A binder for this site on a bacterial DUF4180 domain-containing protein has to reconcile two kinds of chemistry. The largely helical surface presents aromatic and aliphatic side chains, which favor burial, beside charged and polar groups, which are costly to strip of water unless they find partners.

Target sequence: MGINYNTENKKNFFFVKSHGKGDGLDEVSSYAREIAELCKKQGHCNRLIDETDRQYVMGEVLDLYKLANFFKTLDLSSFHIAIICPPKYIEHIRFLETTANNRGMNIKFFLESSSAEHWLL

Starting minibinder, 64 residues: MSKELKEFFKQARELLKRSPNDKSLQKFLSLVQKVMKSGDKKAMREMIKLFSKYDKAYLKVKAQ

In silico complex, binder last:
């Protein structure tokens, strides 16, 4: 079905809540581009993205390298992006986190919303 | 395989040519091959452990 999401301007960050199962890295890339564009229109730099109701497609882990390089094109290096992910994906998503951070981005995955919010403040 | 990943592996292979006895790099590239051909999850976890070092080295070369 795809990735569906709602957004909200919070006092200290741009909030995103997403649902669904992406059909590969191209769909995830489009979603990431849309969020970046919406956030820029609202004037926010930092993001809290709740993905606890997402189903990640983990079949092409090496293509997370492609996704991390794509994130570089979104001009994210000045922003902190906290993502709350489902617990079963945390070990595999570390590849994406590591690759993105090696490129100067401030992206971190969390299991709990309180930890994610604290990191953004 | 993505264009970005193909370029990374090209540079990693060139690095191995300059340092042909680097056992860690040999192991890394062997693990990558195994992951690409079969999706072996054990090989993937091992590959990720070595990856950050070689990715950082690649980025330094590319920035020049």
């Amino acid at each position: 079905m795809g990735i569906n999401y709602n957004t909200e301007n919070k006092k200290n960050f741009f909030f995103v809540k997403s649902h669904g199962k992406g059909d590969g890295l191209d769909e995830v890339s489009s979603y990431a581009r849309e969020i970046a564009e919406l956030c820029k229109k609202q004037g926010h730099c930092n993001r809290l993205i709740d993905e606890t109701d997402r189903q990640y497609v983990m079949g092409e882990v090496l293509d997370l390298y492609k996704l991390a390089n794509f994130f570089k094109t979104l001009d994210l290096s000045s922003f902190h992006i906290a993502i709350i992910c489902p617990p079963k994906y945390i070990e595999h998503i570390r590849f994406l986190e590591t690759t993105a951070n090696n490129r100067g981005m401030n992206i971190k995955f969390f299991l709990e919303s309180s930890s994610a919010e604290h990191w953004l403040l | 395989m993505s264009k970005e990943l193909k370029e990374f592996f090209k540079q990693a292979r060139e690095l191995l040519k300059r340092s042909p006895n680097d056992k860690s790099l040999q192991k890394f590239l062997s693990l990558v091959q195994k992951v690409m051909k079969s999706g072996d999850k054990k090989a993937m976890r091992e590959m990720i452990k070595l990856f950050s070092k070689y990715d950082k080295a690649y980025l330094k070369v590319k920035a020049q």

All structures and effects on binding are computed rather than measured, reflecting how a structure prediction model judges the interface. Each candidate makes substitutions in the baseline, the best binder so far.

The first candidate changes Ser2 to Met, Leu5 to Tyr and Phe51 to Arg, and is predicted to weaken binding. It cannot be placed reliably. In the baseline, binder Leu5 lies against target Leu62 and Tyr65, and binder Phe51 against target Tyr65, Phe95 and Thr99. Burying a charge there is a plausible cost.

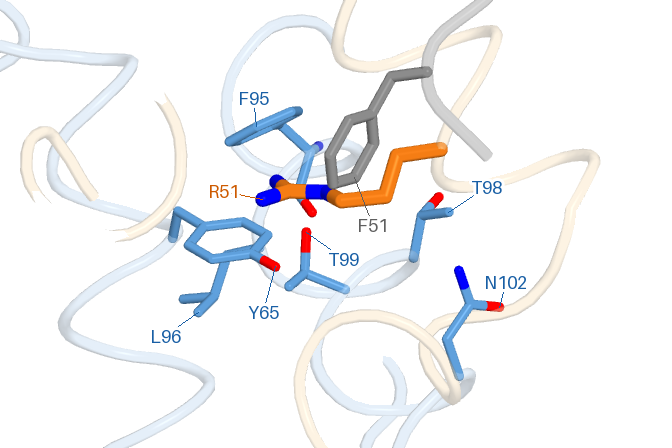
Phe51 to Arg is overlaid on the baseline pose near target Tyr65, Phe95 and Thr99, with the old side chain gray, the new orange and target residues blue. Each close-up shows one of several predicted models, with close polar atoms joined by dashes; the text follows the consensus of the predictions, so the two can differ.

Changing Phe8, Val35 and Ile48 each to Leu is expected to hurt. Of these, only Ile48 has a substantial contact, with target Phe95. Leucine's different branching may fit less well, though no dependable pose emerges to show it.

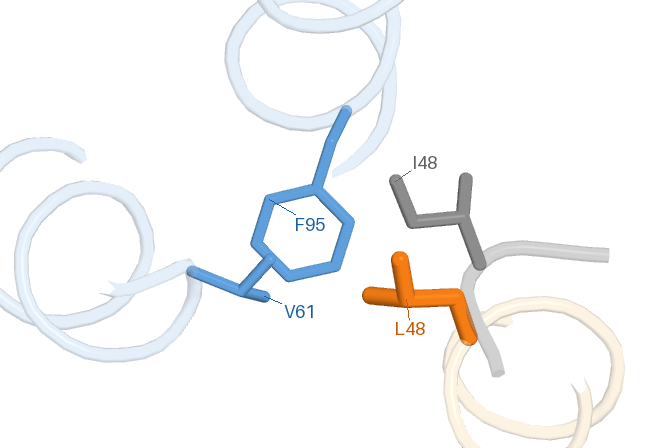
Ile48 to Leu is shown with target Val61 and Phe95.

Pairing Ile48 to Leu with Ser52 to Asp is predicted to weaken binding, and the placement is again uncertain. Binder Ser52 only grazes target Thr98 and Asn102, where a carboxylate might lose water without compensation.

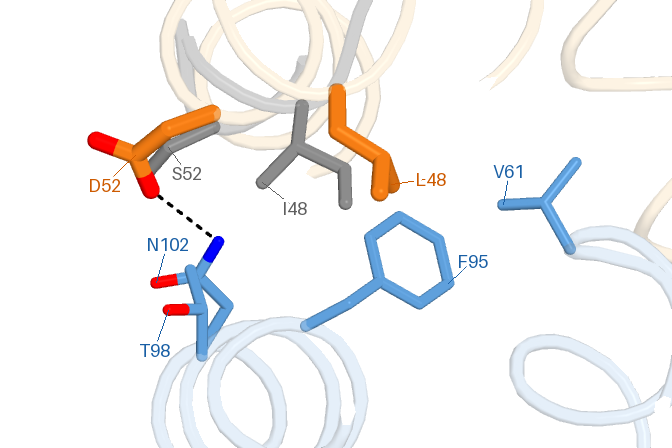
Ile48 to Leu and Ser52 to Asp appear beside target Phe95, Thr98 and Asn102.

Gln26 to Met with Met44 to Ile is predicted to strengthen binding greatly, and both enter the baseline. Binder Ile44 meets target Val61 and His92 as methionine did, while residue 26 has no persistent partner before or after. The stiffer isoleucine may cost less to immobilize, but these contacts do not explain the gain.

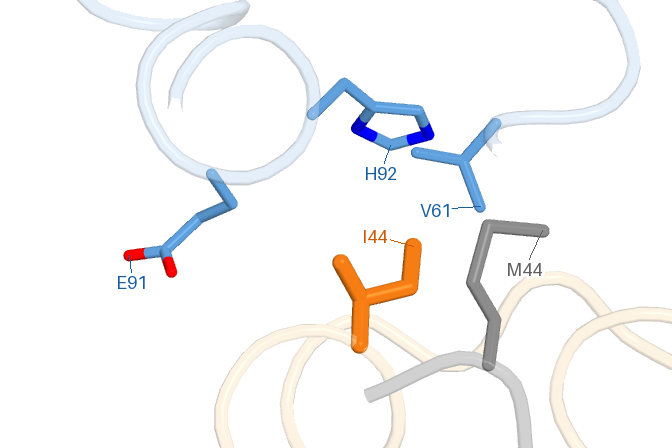
Met44 to Ile is shown with target Val61, Glu91 and His92.

Ser2 to Asp with Tyr58 to Phe is expected to hurt badly. The binder's loop residue Ser2 rests against target Lys66, and its Tyr58 brushes target Tyr65. An acid beside lysine looks attractive, but nearby target Asp63 could repel it, and no reliable pose results.

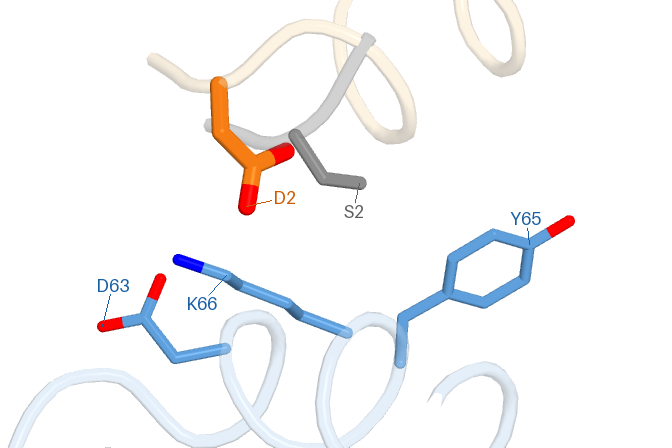
Ser2 to Asp is overlaid on the baseline pose near target Asp63 and Lys66.

A candidate combining Met36 to Ile, Arg45 to Lys and Met47 to Phe is predicted to weaken binding. Binder positions 36 and 47 keep their hydrophobic partners, but lysine loses arginine's salt bridge to target Glu91, perhaps through its shorter reach. Binder Val35 gains target Leu62, while binder Ile44 loses target Val61.

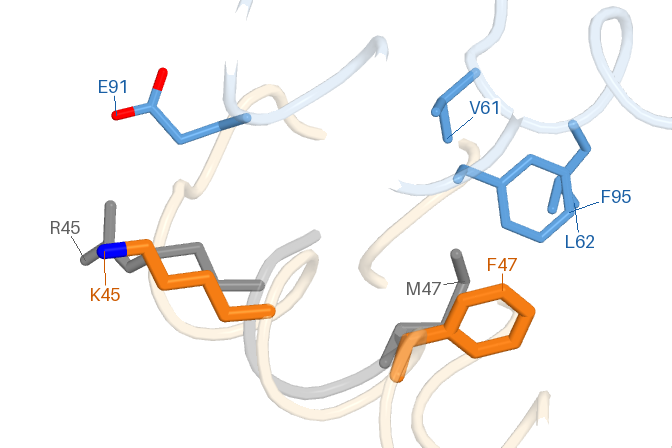
Met47 to Phe and Arg45 to Lys appear with target Leu62, Glu91 and Phe95.

Glu4 to Gln with Lys56 to His is predicted to weaken binding sharply. The original side chains lie against target Tyr65 and Asn102, respectively. Both substitutions largely remove a charge, but without a credible pose the cause remains open.

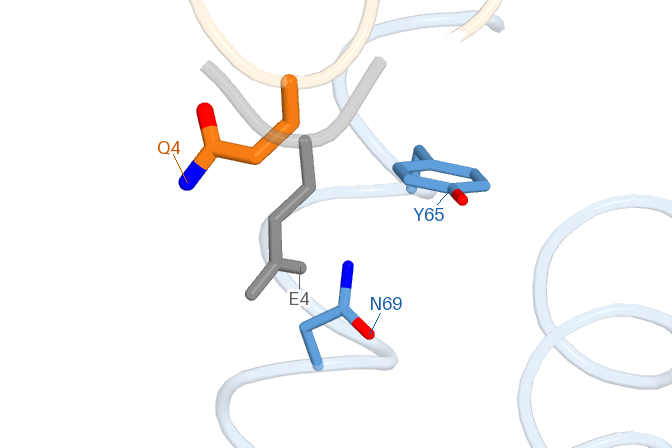
Glu4 to Gln is overlaid on the baseline pose near target Tyr65 and Asn69.

Lys23 to Glu with Lys41 to Ile is expected to help, and both are carried forward. Binder Lys41 only skims target Lys88, whereas isoleucine settles against target Glu91. Added packing or reduced repulsion between lysines could contribute. Binder residue 23 has no lasting contact in either form.

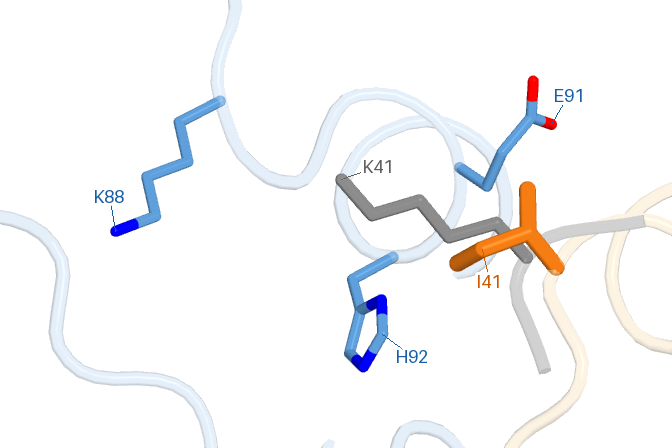
Lys41 to Ile is shown with target Lys88, Glu91 and His92.

Changing Ser2 to Asn and Glu4 to Leu is expected to hurt severely. The baseline residues touch target Lys66 and Tyr65, respectively, and the candidate has no trustworthy placement. Serine and glutamate both suit the beginning of a helix, so the cost may be partly structural.

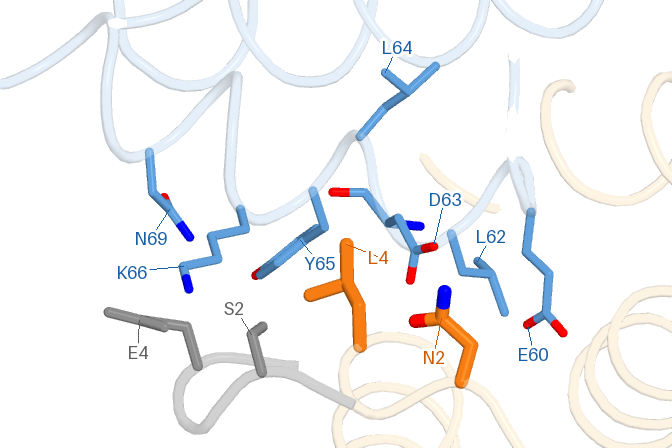
Glu4 to Leu and Ser2 to Asn are overlaid on the baseline pose near target Tyr65 and Lys66.

Phe8 to Tyr, Leu25 to Met and Ile41 back to Lys together are predicted to strengthen binding greatly, giving a new baseline. The pose shifts toward the binder's second helix: its Met25 now meets target Tyr65, its Met26 target Leu62, and its Leu29 target Val61 and Tyr65. Binder Ser2, Glu4 and Leu5 give up target Lys66, Tyr65 and Leu62, respectively, and residue 8 loses its glancing contact. The restored lysine lies against target Glu91, as isoleucine did. Better coverage of the hydrophobic patch probably underlies the gain, although no single substitution can be credited.

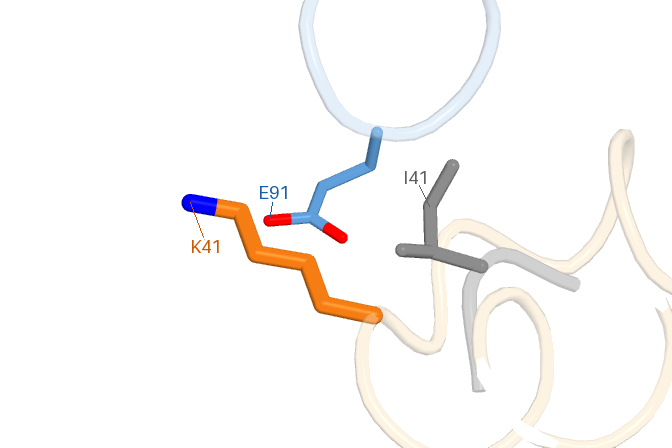
Ile41 to Lys is shown beside target Glu91.

Met25 to Leu, Ser52 to Met and Val61 to Ile are jointly predicted to weaken binding sharply. No reliable pose remains. Methionine cannot reproduce the serine hydroxyl's hydrogen bond to target Asn102, and leucine may fit target Tyr65 poorly. The binder's own Val61 has no regular target contact.

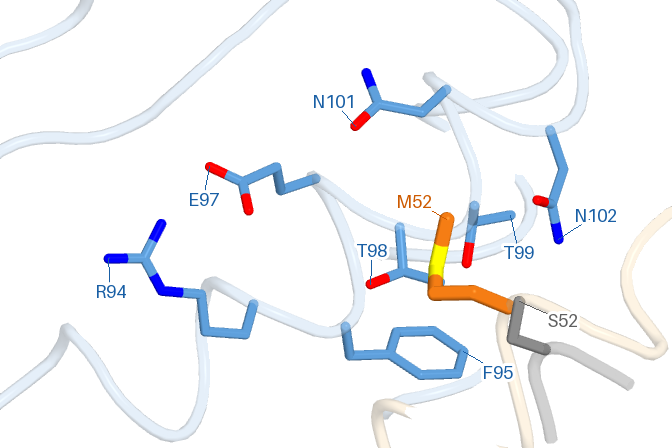
Ser52 to Met is overlaid on the baseline pose near target Thr98 and Asn102.

Met26 to Tyr with Gln33 to Asn is expected to hurt badly, leaving the placement unresolved. Binder Gln33 lies against target Glu60 and Val61 and hydrogen-bonds to the latter's backbone. Asparagine may fall short, while tyrosine may be too bulky beside target Leu62.

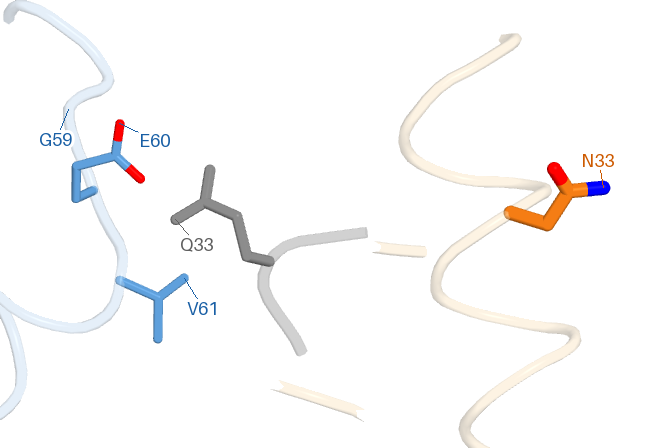
Gln33 to Asn is overlaid on the baseline pose near target Gly59, Glu60 and Val61.

Combining Ile48 to Leu with Asp55 to Arg is predicted to weaken binding greatly. Binder Asp55 forms a hydrogen bond with target Asn102 and a salt bridge with target Arg103. Charge reversal would likely introduce repulsion, consistent with the lack of a convincing pose.

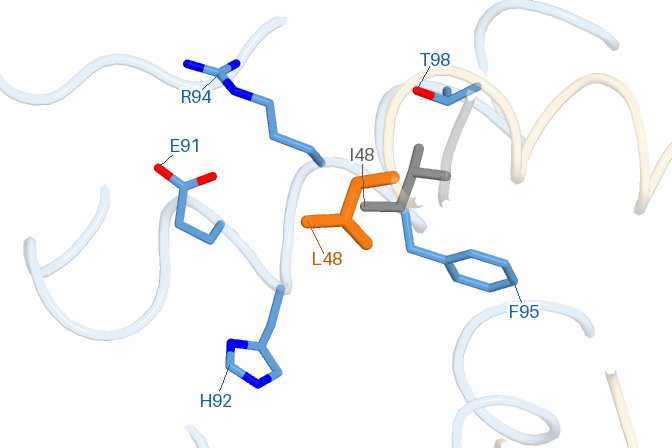
Ile48 to Leu is overlaid on the baseline pose near target Arg94, Phe95 and Thr98.

Ile48 to Thr with Leu59 to Phe is expected to hurt severely. Isoleucine spans target Arg94, Phe95 and Thr98, but the smaller, polar threonine keeps only the last, and binder Leu29 also loses target Phe95. The new phenylalanine retains target Arg103 while exchanging target Asn102 for Lys72. Uncovering the target's Phe95 ring is a likely cost.

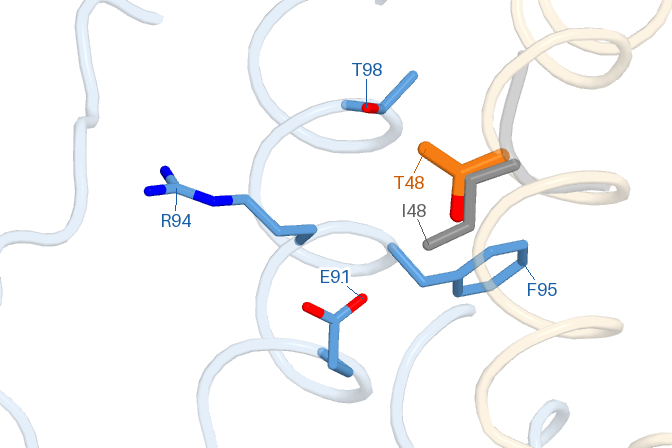
Ile48 to Thr is shown with target Arg94, Phe95 and Thr98.

Lys3 to Ala with Glu23 to Lys is predicted to leave binding essentially unchanged, and the baseline stands. Neither position steadily engages the target before or after, which may explain the tolerance.

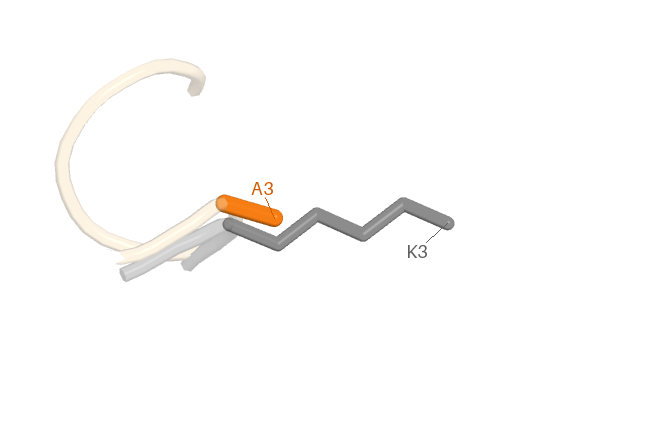
Lys3 to Ala is shown, with no target residue near enough to draw.

Met25 to Leu, Ile44 to Leu and Tyr54 to His together are predicted to weaken binding sharply. The candidate cannot be positioned with confidence. Binder Ile44 now only brushes target Glu91 and His92, and binder Tyr54 lacks a steady target partner. Suspicion falls on the methionine's contact with target Tyr65, though internal packing could also suffer.

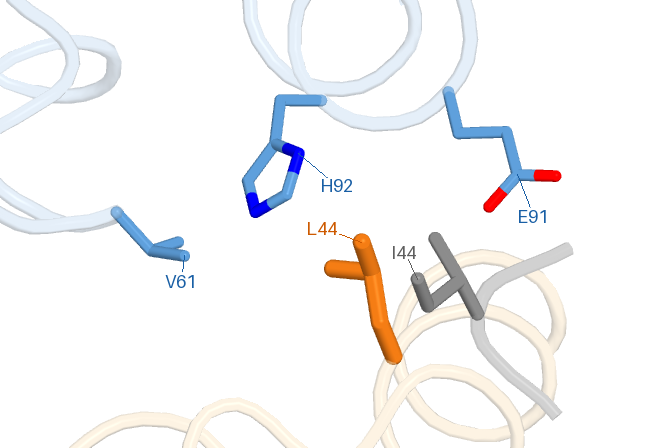
Ile44 to Leu appears with target Val61, Glu91 and His92.

Leu29 to Lys with Ser52 to Trp is expected to hurt badly, and yields no dependable pose. Lysine would bring charge among target Val61, Tyr65 and Phe95, while tryptophan would put a large ring where serine hydrogen-bonds to target Asn102.

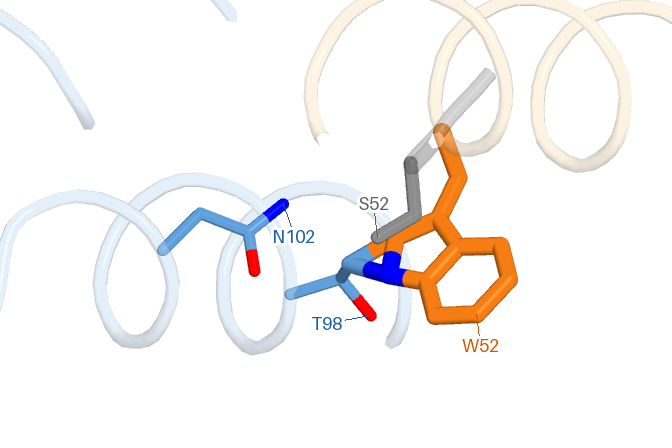
Ser52 to Trp is shown with target Thr98 and Asn102.

Ile44 to Met with Tyr58 to Phe is predicted to weaken binding greatly. Both original residues touch the target only lightly, so contacts explain neither this nor the uncertain placement. They may instead help shape the binder's fold.

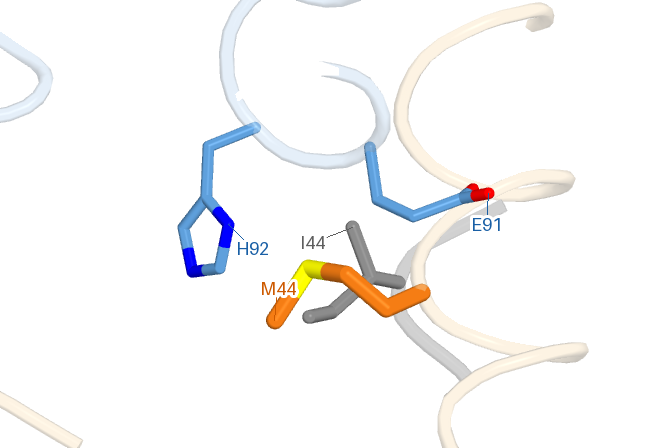
Ile44 to Met is overlaid on the baseline pose near target Glu91 and His92.

The best design is therefore the tenth candidate, predicted to bind far more strongly than the start, through a confidently modelled interface. Its net substitutions are Phe8 to Tyr, Lys23 to Glu, Leu25 to Met, Gln26 to Met and Met44 to Ile.

Final sequence: MSKELKEYFKQARELLKRSPNDESMMKFLSLVQKVMKSGDKKAIREMIKLFSKYDKAYLKVKAQ

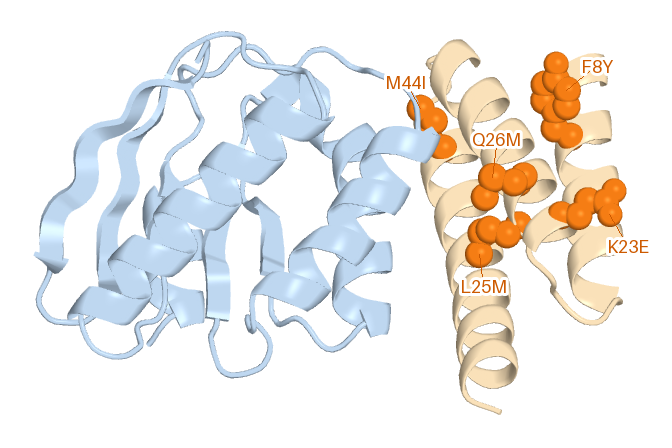
The final complex shows the target in pale blue and the binder in pale orange, with side chains that differ from the start as orange spheres.

The predictions favor a hydrophobic face over target Val61, Leu62, Tyr65 and Phe95, supplied by Met25, Met26, Leu29, Val32 and Met36 on the binder's second helix and Ile48 and Phe51 on its third. Around it they favor matched polar groups: binder Gln33 for the target Val61 backbone, binder Arg45 for target Glu91, and binder Ser52 and Asp55 for target Asn102, with the aspartate also pairing with target Arg103. Because substitutions come in groups, individual preferences remain inferences. With that caution, the predictions favor keeping isoleucine at binder positions 44 and 48 and methionine at 25, while avoiding charge in the hydrophobic face, larger side chains at 52, shorter ones at 33 and 45, and positive charge at 55.